The target is an arcadin 1 domain-containing protein from a Thermoprotei archaeon, and the sequence used may be a single domain of it. The site combines a helical face, a neighbouring loop, and strands bearing both hydrophobic and charged side chains.

Target sequence: MTRLIFAPPLPLNAFQGKTISIKVRRLSIEELRHLVEQYKQHGVEIVNFIRHPSTVKLLNQLLGLNMQPSSELYQYQQGDIIIVVGLRRPVRGQEVEVKPEDLDVAIVEKVEVGS

The binder is a nanobody, numbered sequentially along its chain rather than by an antibody scheme.

Starting sequence: QVQLQESGGGLVQAGGSLRLSCAASGSGDIFKNMGWYRQAPGKEREFVAGITIGLGPEYADSVKGRFTISRDNAKNTVYLQMNSLKPEDTAVYYCAVDSWLRLDLGSSGGDEYDYWGQGTQVTVSS

Here is the predicted structure of the unmutated complex.
């Protein structure tokens, strides 16, 4: 089953192999909303790996989702559709509000892992 | 090296059906975009049907309701079920696949697929 993944910026240990090549495309929030709505309408399984509660809360509000913060580390699986969610500015403190303009979002267009 | 193996073409009477298959091998990942194109003698190659991983299919107007595209991600294979065939469907049918996700978010140029099959002939007689 195809999965739509929400992940923090991807660390090396998300991939198994000697070479890793990733092509990404940054998205505006409106582009993200449109893309996610298409996947929701086709019943794609949505899986979250973002830990930061305020970020997850904001994403849920923006995208009409009900994801929960996750302590699990993402491991790449072939066929995954990956939305990488980062922050443009450091967020200090546990209850700092995350605003839409703080989000730096990209979709992974291509993953190549070589041995 | 990625290789595409097309099958299922042939000669069929108008009103009949054919099922095309295209299996991709030699890739370490699942292809994100798969599609079918066709080219009749003396005409430009035209889009028939396409399917993006996790999304629904798209069809050319001339085949909607008669053709169904599907994919099997585990086998890296794309299918085209062609029903109610007409003589004007006669063409060489090509499968095409991409290893990267096509995004239709704000106009993109050049929709060249990474890999193309050699084609399979479909001939529909009256």
């Amino acid at each position: 089953m195809t999965r739509l993944i929400f992940a923090p910026p991807l660390p090396l240990n998300a991939f198994q192999g000697k070479t890793i090549s990733i092509k990404v495309r940054r998205l505006s929030i409106e582009e993200l909303r449109h893309l996610v709505e298409q996947y929701k309408q086709h019943g794609v399984e949505i899986v979250n790996f973002i830990r930061h509660p305020s970020t997850v809360k904001l994403l849920n509000q923006l995208l009409g989702l009900n994801m929960q913060p996750s302590s699990e580390l993402y491991q790449y699986q072939q066929g995954d559709i990956i939305i990488v969610v980062g922050l443009r500015r450091p967020v200090r403190g546990q209850e700092v509000e995350v605003k839409p303009e703080d989000l730096d979002v990209a979709i992974v267009e291509k993953v190549e892992v070589g041995s | 090296q990625v290789q595409l193996q097309e099958s299922g073409g042939g000669l069929v009477q108008a009103g009949g059906s054919l099922r095309l298959s295209c299996a991709a091998s030699g890739s370490g990942d699942i292809f994100k975009n798969m599609g079918w194109y066709r080219q009749a003698p003396g005409k430009e190659r035209e889009f028939v049907a396409g399917i993006t991983i996790g999304l629904g299919p798209e069809y050319a107007d001339s085949v909607k309701g008669r053709f169904t595209i599907s994919r099997d991600n585990a086998k890296n294979t794309v299918y085209l079920q062609m029903n109610s065939l007409k003589p004007e469907d006669t063409a060489v049918y090509y499968c095409a696949v991409d290893s990267w996700l096509r995004l239709d978010l704000g106009s993109s140029g050049g929709d060249e697929y990474d890999y193309w099959g050699q084609g399979t002939q479909v001939t529909v007689s009256s």

All structures and effects on binding described here are computed, and none has been measured at the bench. Initially, the binder's CDR1 lies against the target loop at Y76, Q78 and G79. CDR2 meets target Q38, Y39 and H42 on the helix, while CDR3 reaches the strands at target R25, I107, E109 and K110. Each variant is compared with the template, the best design so far, which is at first the starting sequence.

The first variant combines G56R in CDR2 with L105S in CDR3, and the predicted effect is strongly negative. In the template, G56 hydrogen-bonds through its backbone to target H42, and L105 rests against target E31. The variant cannot be placed reliably, so its contacts are unknown. Arginine may crowd the helix, or serine may offer too little surface.

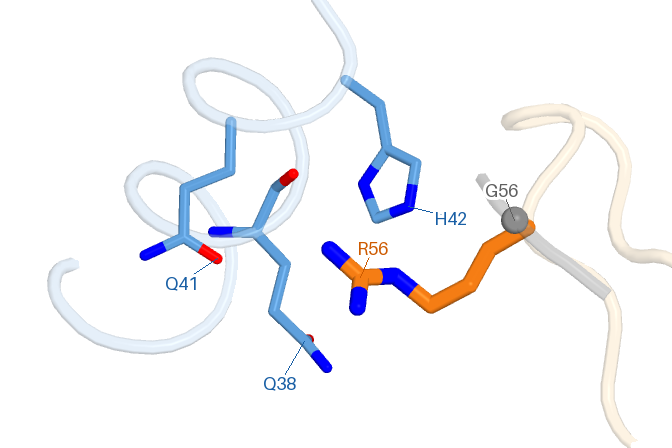
G56R near target Q38, Q41 and H42, overlaid on the template pose, with the old side chain gray, the new one orange and target residues blue. Each close-up shows one of several predicted models, with close polar atoms joined by dashes; the discussion ignores those that don't recur across predictions.

For I53T with L105G, the predicted effect is also strongly negative. Binder I53 in CDR2 covers target G79 and I81, and its backbone hydrogen-bonds to target Y39. No dependable pose emerges, but smaller, polar threonine plausibly suits this nonpolar patch less well, and glycine removes the side chain that met target E31.

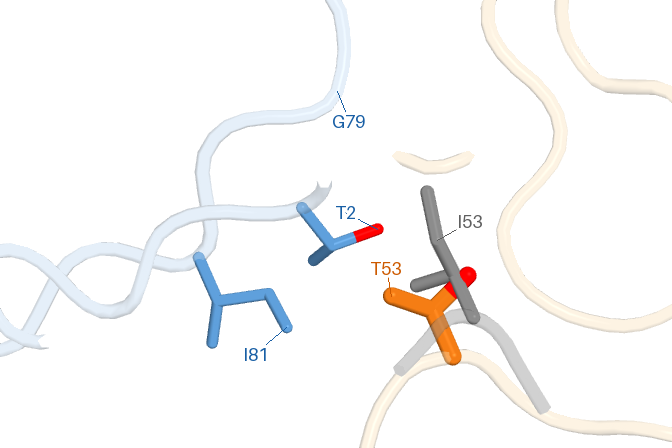
I53T overlaid on the template pose, near target T2, G79 and I81.

Pairing I53T with L55I has a large negative predicted effect. Binder L55 lies along target Q38 and Y39, and isoleucine keeps its hydrophobicity while branching closer to the backbone. Shape may therefore matter, although the pose is unresolved and the threonine could be responsible alone.

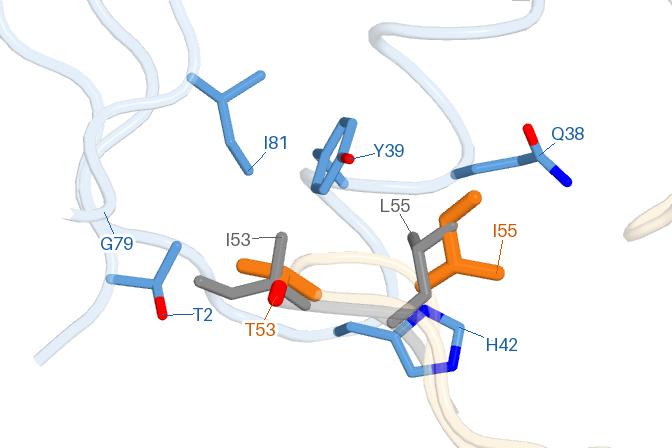
I53T and L55I overlaid on the template pose, with target Q38, Y39, G79 and I81.

I53R with L101A gives a sharply negative predicted effect. In CDR3, L101 contacts target I107 and E109 and forms a backbone-to-backbone hydrogen bond with the latter. Without a trustworthy pose, one can only infer that alanine leaves the strand poorly covered or that arginine's charge is unwelcome beside target I81.

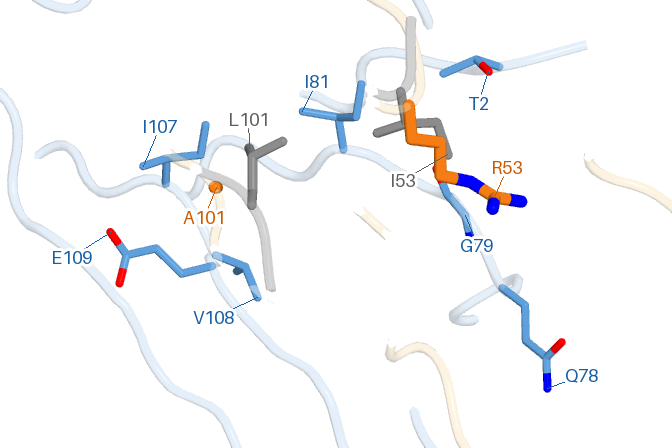
L101A and I53R overlaid on the template pose, with target G79, I81, I107 and E109.

The predicted effect of K32D with G56N is strongly negative, and the binding mode is again uncertain. Binder K32 in CDR1 only grazes target Y76 and D80, but reversing its charge could introduce repulsion from that aspartate. Asparagine might also disturb the backbone bond from position 56 to target H42.

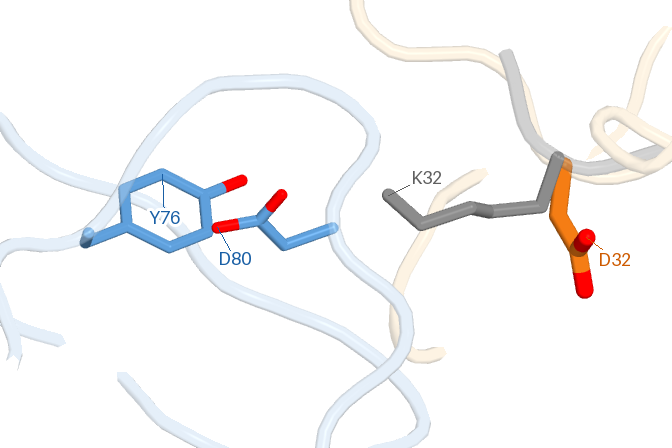
K32D overlaid on the template pose, near target Y76 and D80.

With I53F and L55I, the predicted effect is heavily negative. Both positions stay hydrophobic, yet the model no longer settles on a pose. Hydrophobicity alone seems insufficient: the ring may be too bulky beside target G79 and I81, or isoleucine may fit poorly against target Q38 and Y39.

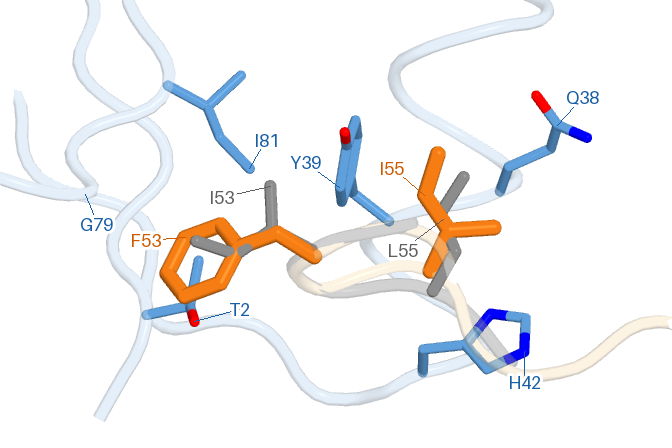
I53F and L55I overlaid on the template pose, with target Q38, Y39, G79 and I81.

D29I with L55Y likewise has a strongly negative predicted effect. Binder D29 in CDR1 hydrogen-bonds to target Y76 and leans on target Q78. An isoleucine side chain cannot form that bond, and tyrosine needs more room on the helix than leucine. The pose is too uncertain to distinguish these explanations.

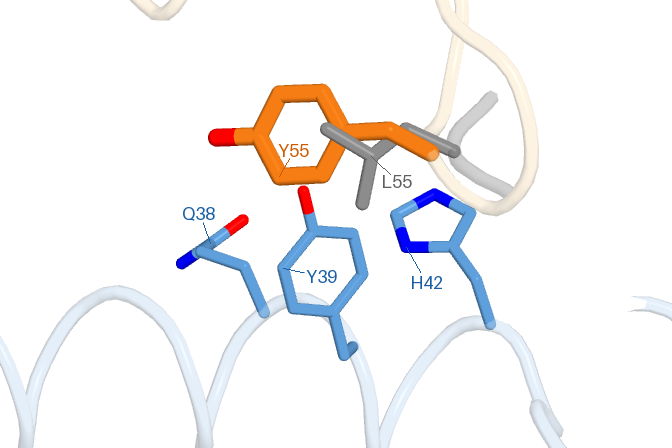
L55Y beside target Q38, Y39 and H42.

For the CDR3 pair L103M and L105I, the predicted effect is neutral. L103 contacts target R25 and I107, whereas M103 turns to target L35, and I105 loses the contact with target E31 without finding a steady replacement. Binder S99 also trades its hydrogen bond to target K110 for simple contact. This stretch appears to tolerate conservative changes, but the template is retained.

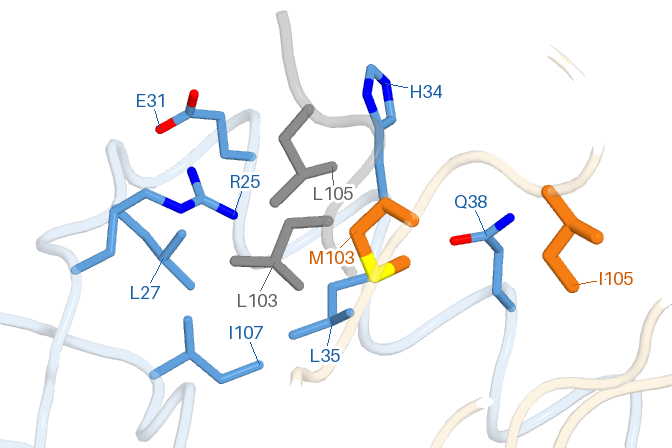
L103M and L105I with target R25, E31, L35 and I107.

When I53L is combined with L55M, the predicted effect is negative. Both mutations roughly preserve size and hydrophobicity, but the variant has no reliable placement. Flexible methionine may sit less securely on target Q38 and Y39, although this pair cannot separate its contribution from that of L53.

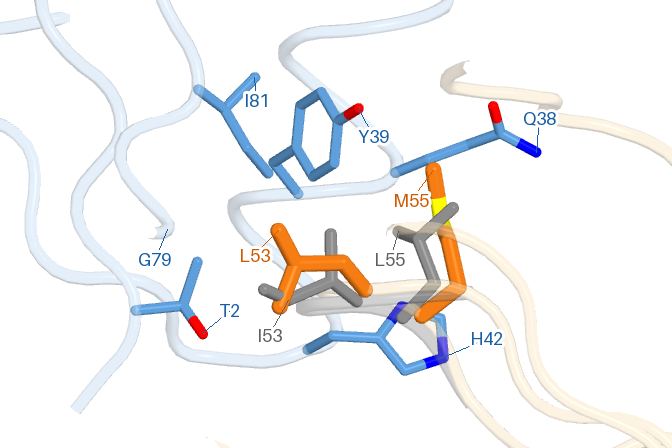
I53L and L55M with target Q38, Y39, G79 and I81.

T52D with L103Y has a negative predicted effect as well, with the pose left in doubt. Binder T52 makes no persistent target contact, so aspartate might act through its charge or the shape of CDR2. Tyrosine may be harder to accommodate than leucine near target R25 and I107.

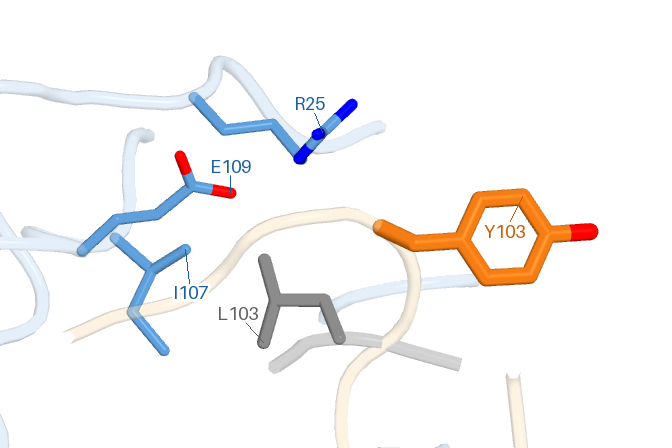
L103Y overlaid on the template pose, near target R25, I107 and E109.

The predicted effect of G56P with W100Y is strongly positive. Proline replaces the backbone hydrogen bond to target H42 with contact from its ring, and may stiffen CDR2. Whereas W100 in CDR3 lies on target K110, Y100 lies against target R25 and E109, charged neighbours that plausibly suit a smaller, polar-tipped ring. Elsewhere, binder K32 gains contact with target I81 and a hydrogen bond to the backbone of target E109, while binder D29 bonds to the backbone of target V111. CDR1 loses some contact with target Q78 and G79, and binder S99 loses its bond to target K110. Neither mutation can be credited alone, and both enter the template.

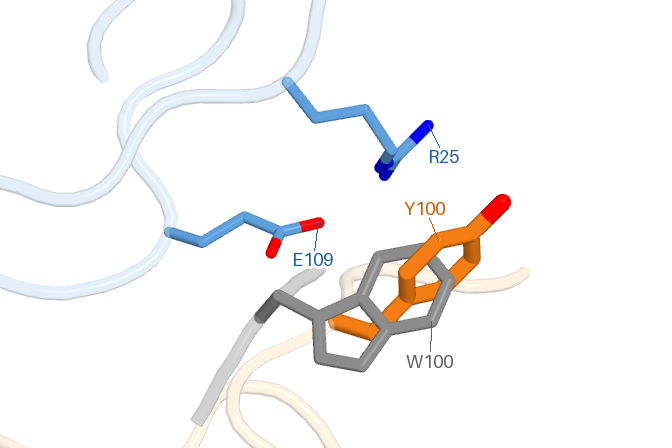
W100Y with target R25 and E109, the old binder overlaid on the new pose.

Introducing G54V and P56G into this template has a strongly negative predicted effect, and no convincing pose remains. Binder G54 sits close to target T2, Y39 and V44 while scarcely contacting them, so valine may lack room or strain the loop. The reversion to glycine also removes the ring that met target H42.

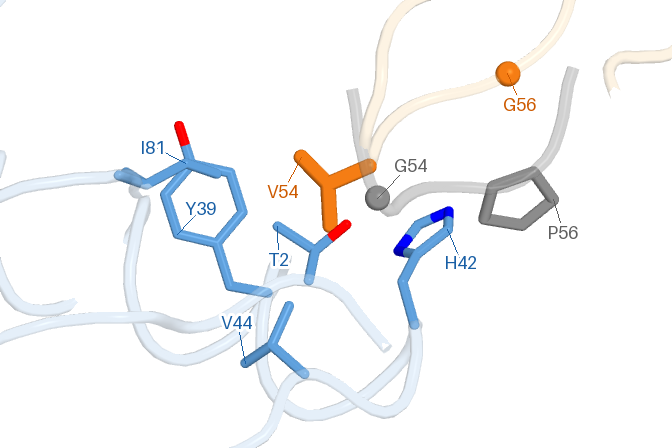
G54V and P56G with target T2, Y39, H42 and V44.

For G28V with I53L, the predicted effect is positive. G28 in CDR1 makes a backbone hydrogen bond to target Q78, whereas V28 lies against target K110 and E112, probably along their aliphatic portions. Binder S27 gains a hydrogen bond to target E112, and binder D29 sits more closely on target Y76. Hydrogen bonds from binder D29 to the target V111 backbone and from the binder L101 backbone to target R25 are lost. L53 keeps isoleucine's contacts with target Y39, G79 and I81, which suggests that the gain arises in CDR1 and that L55M drove the earlier decline, though neither is isolated. Both mutations are carried forward.

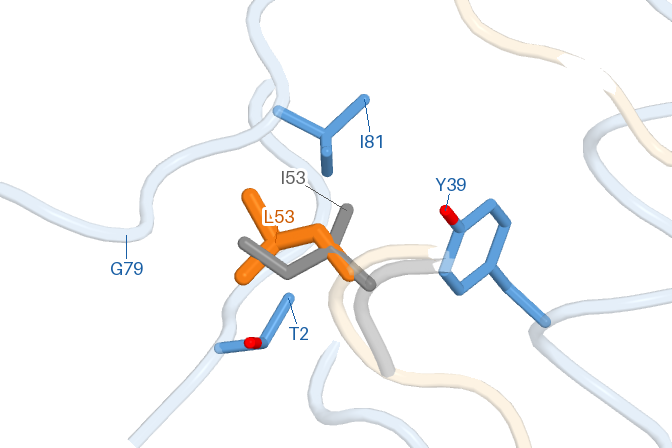
I53L with target T2, Y39, G79 and I81.

S99T with Y100E, both in CDR3, has an essentially neutral predicted effect. S99 touches target E109 and K110, and T99 keeps only the lysine. E100 preserves tyrosine's contacts and adds a salt bridge to target R25, but it also approaches the like charge of target E109. Attraction and repulsion may cancel, and the template is unchanged.

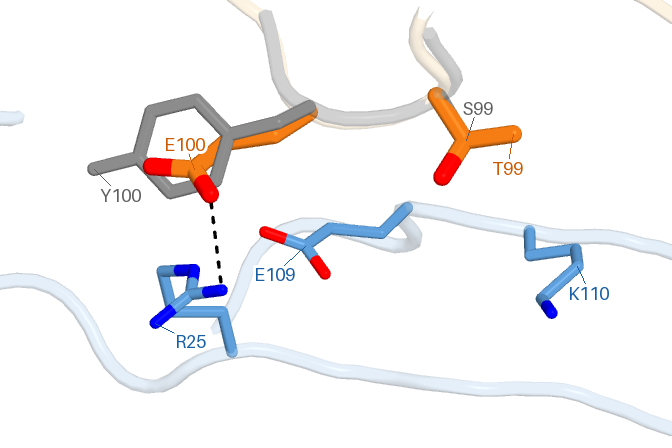
Y100E and S99T with target R25, E109 and K110.

D104R with D114E, also in CDR3, yields a positive predicted effect. Neither aspartate contacts the target consistently, and nor does R104. E114, longer by a methylene group, forms a salt bridge with target K110, while binder L101 loses contact with target I81. The salt bridge is the likeliest explanation, although an indirect contribution from arginine remains possible. Both mutations are kept.

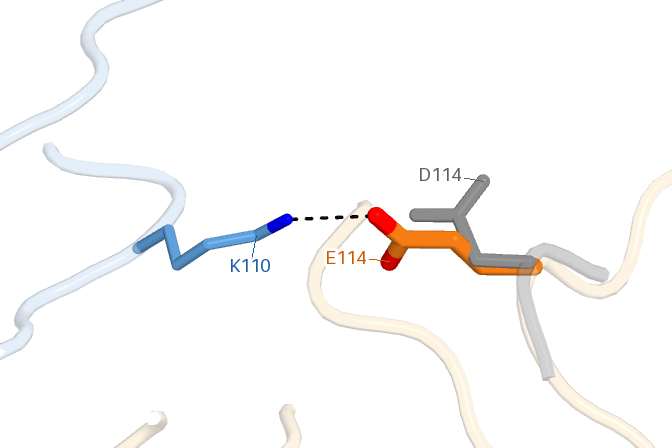
D114E beside target K110.

This variant is the best overall. It carries G28V, I53L, G56P, W100Y, D104R and D114E, has a confidently modelled interface, and is predicted to bind far better than the starting design.

Final sequence: QVQLQESGGGLVQAGGSLRLSCAASGSVDIFKNMGWYRQAPGKEREFVAGITLGLPPEYADSVKGRFTISRDNAKNTVYLQMNSLKPEDTAVYYCAVDSYLRLRLGSSGGDEYEYWGQGTQVTVSS

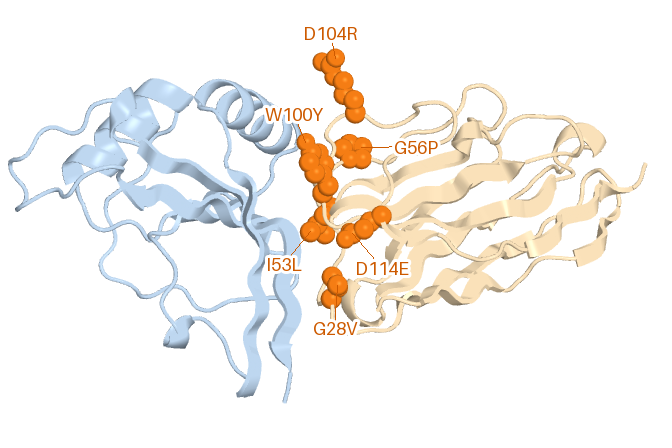
The final complex, with the target pale blue, the binder pale orange and side chains that differ from the start as orange spheres.

The predictions favor a binder that covers the target's helix and adjacent nonpolar patch with well-fitted aliphatic side chains. These are leucine or isoleucine at binder position 53 against target G79 and I81, leucine at 55 against target Y39 and H42, and proline at 56 against target H42. Binder L101 and L103 extend this cover, the former over target L35, Y39 and I107 and the latter over target H34, L35 and Q38.

Along the loop and strands, the predictions favor more polar partners: binder S27 for target E112, D29 for target Y76, K32 for the backbone of target V108 and E109, and E114 for target K110. Binder V28 adds a small hydrophobic surface against target K110 and E112, and Y100 meets target R25 and E109 without adding charge.

Since mutations come in pairs, the cautions are provisional. The predictions argue against polar, charged or aromatic residues at binder position 53, replacing L55, enlarging G54, shortening L101, and long or polar side chains at 56. They also disfavor removing the aspartate at 29 or placing one at 32.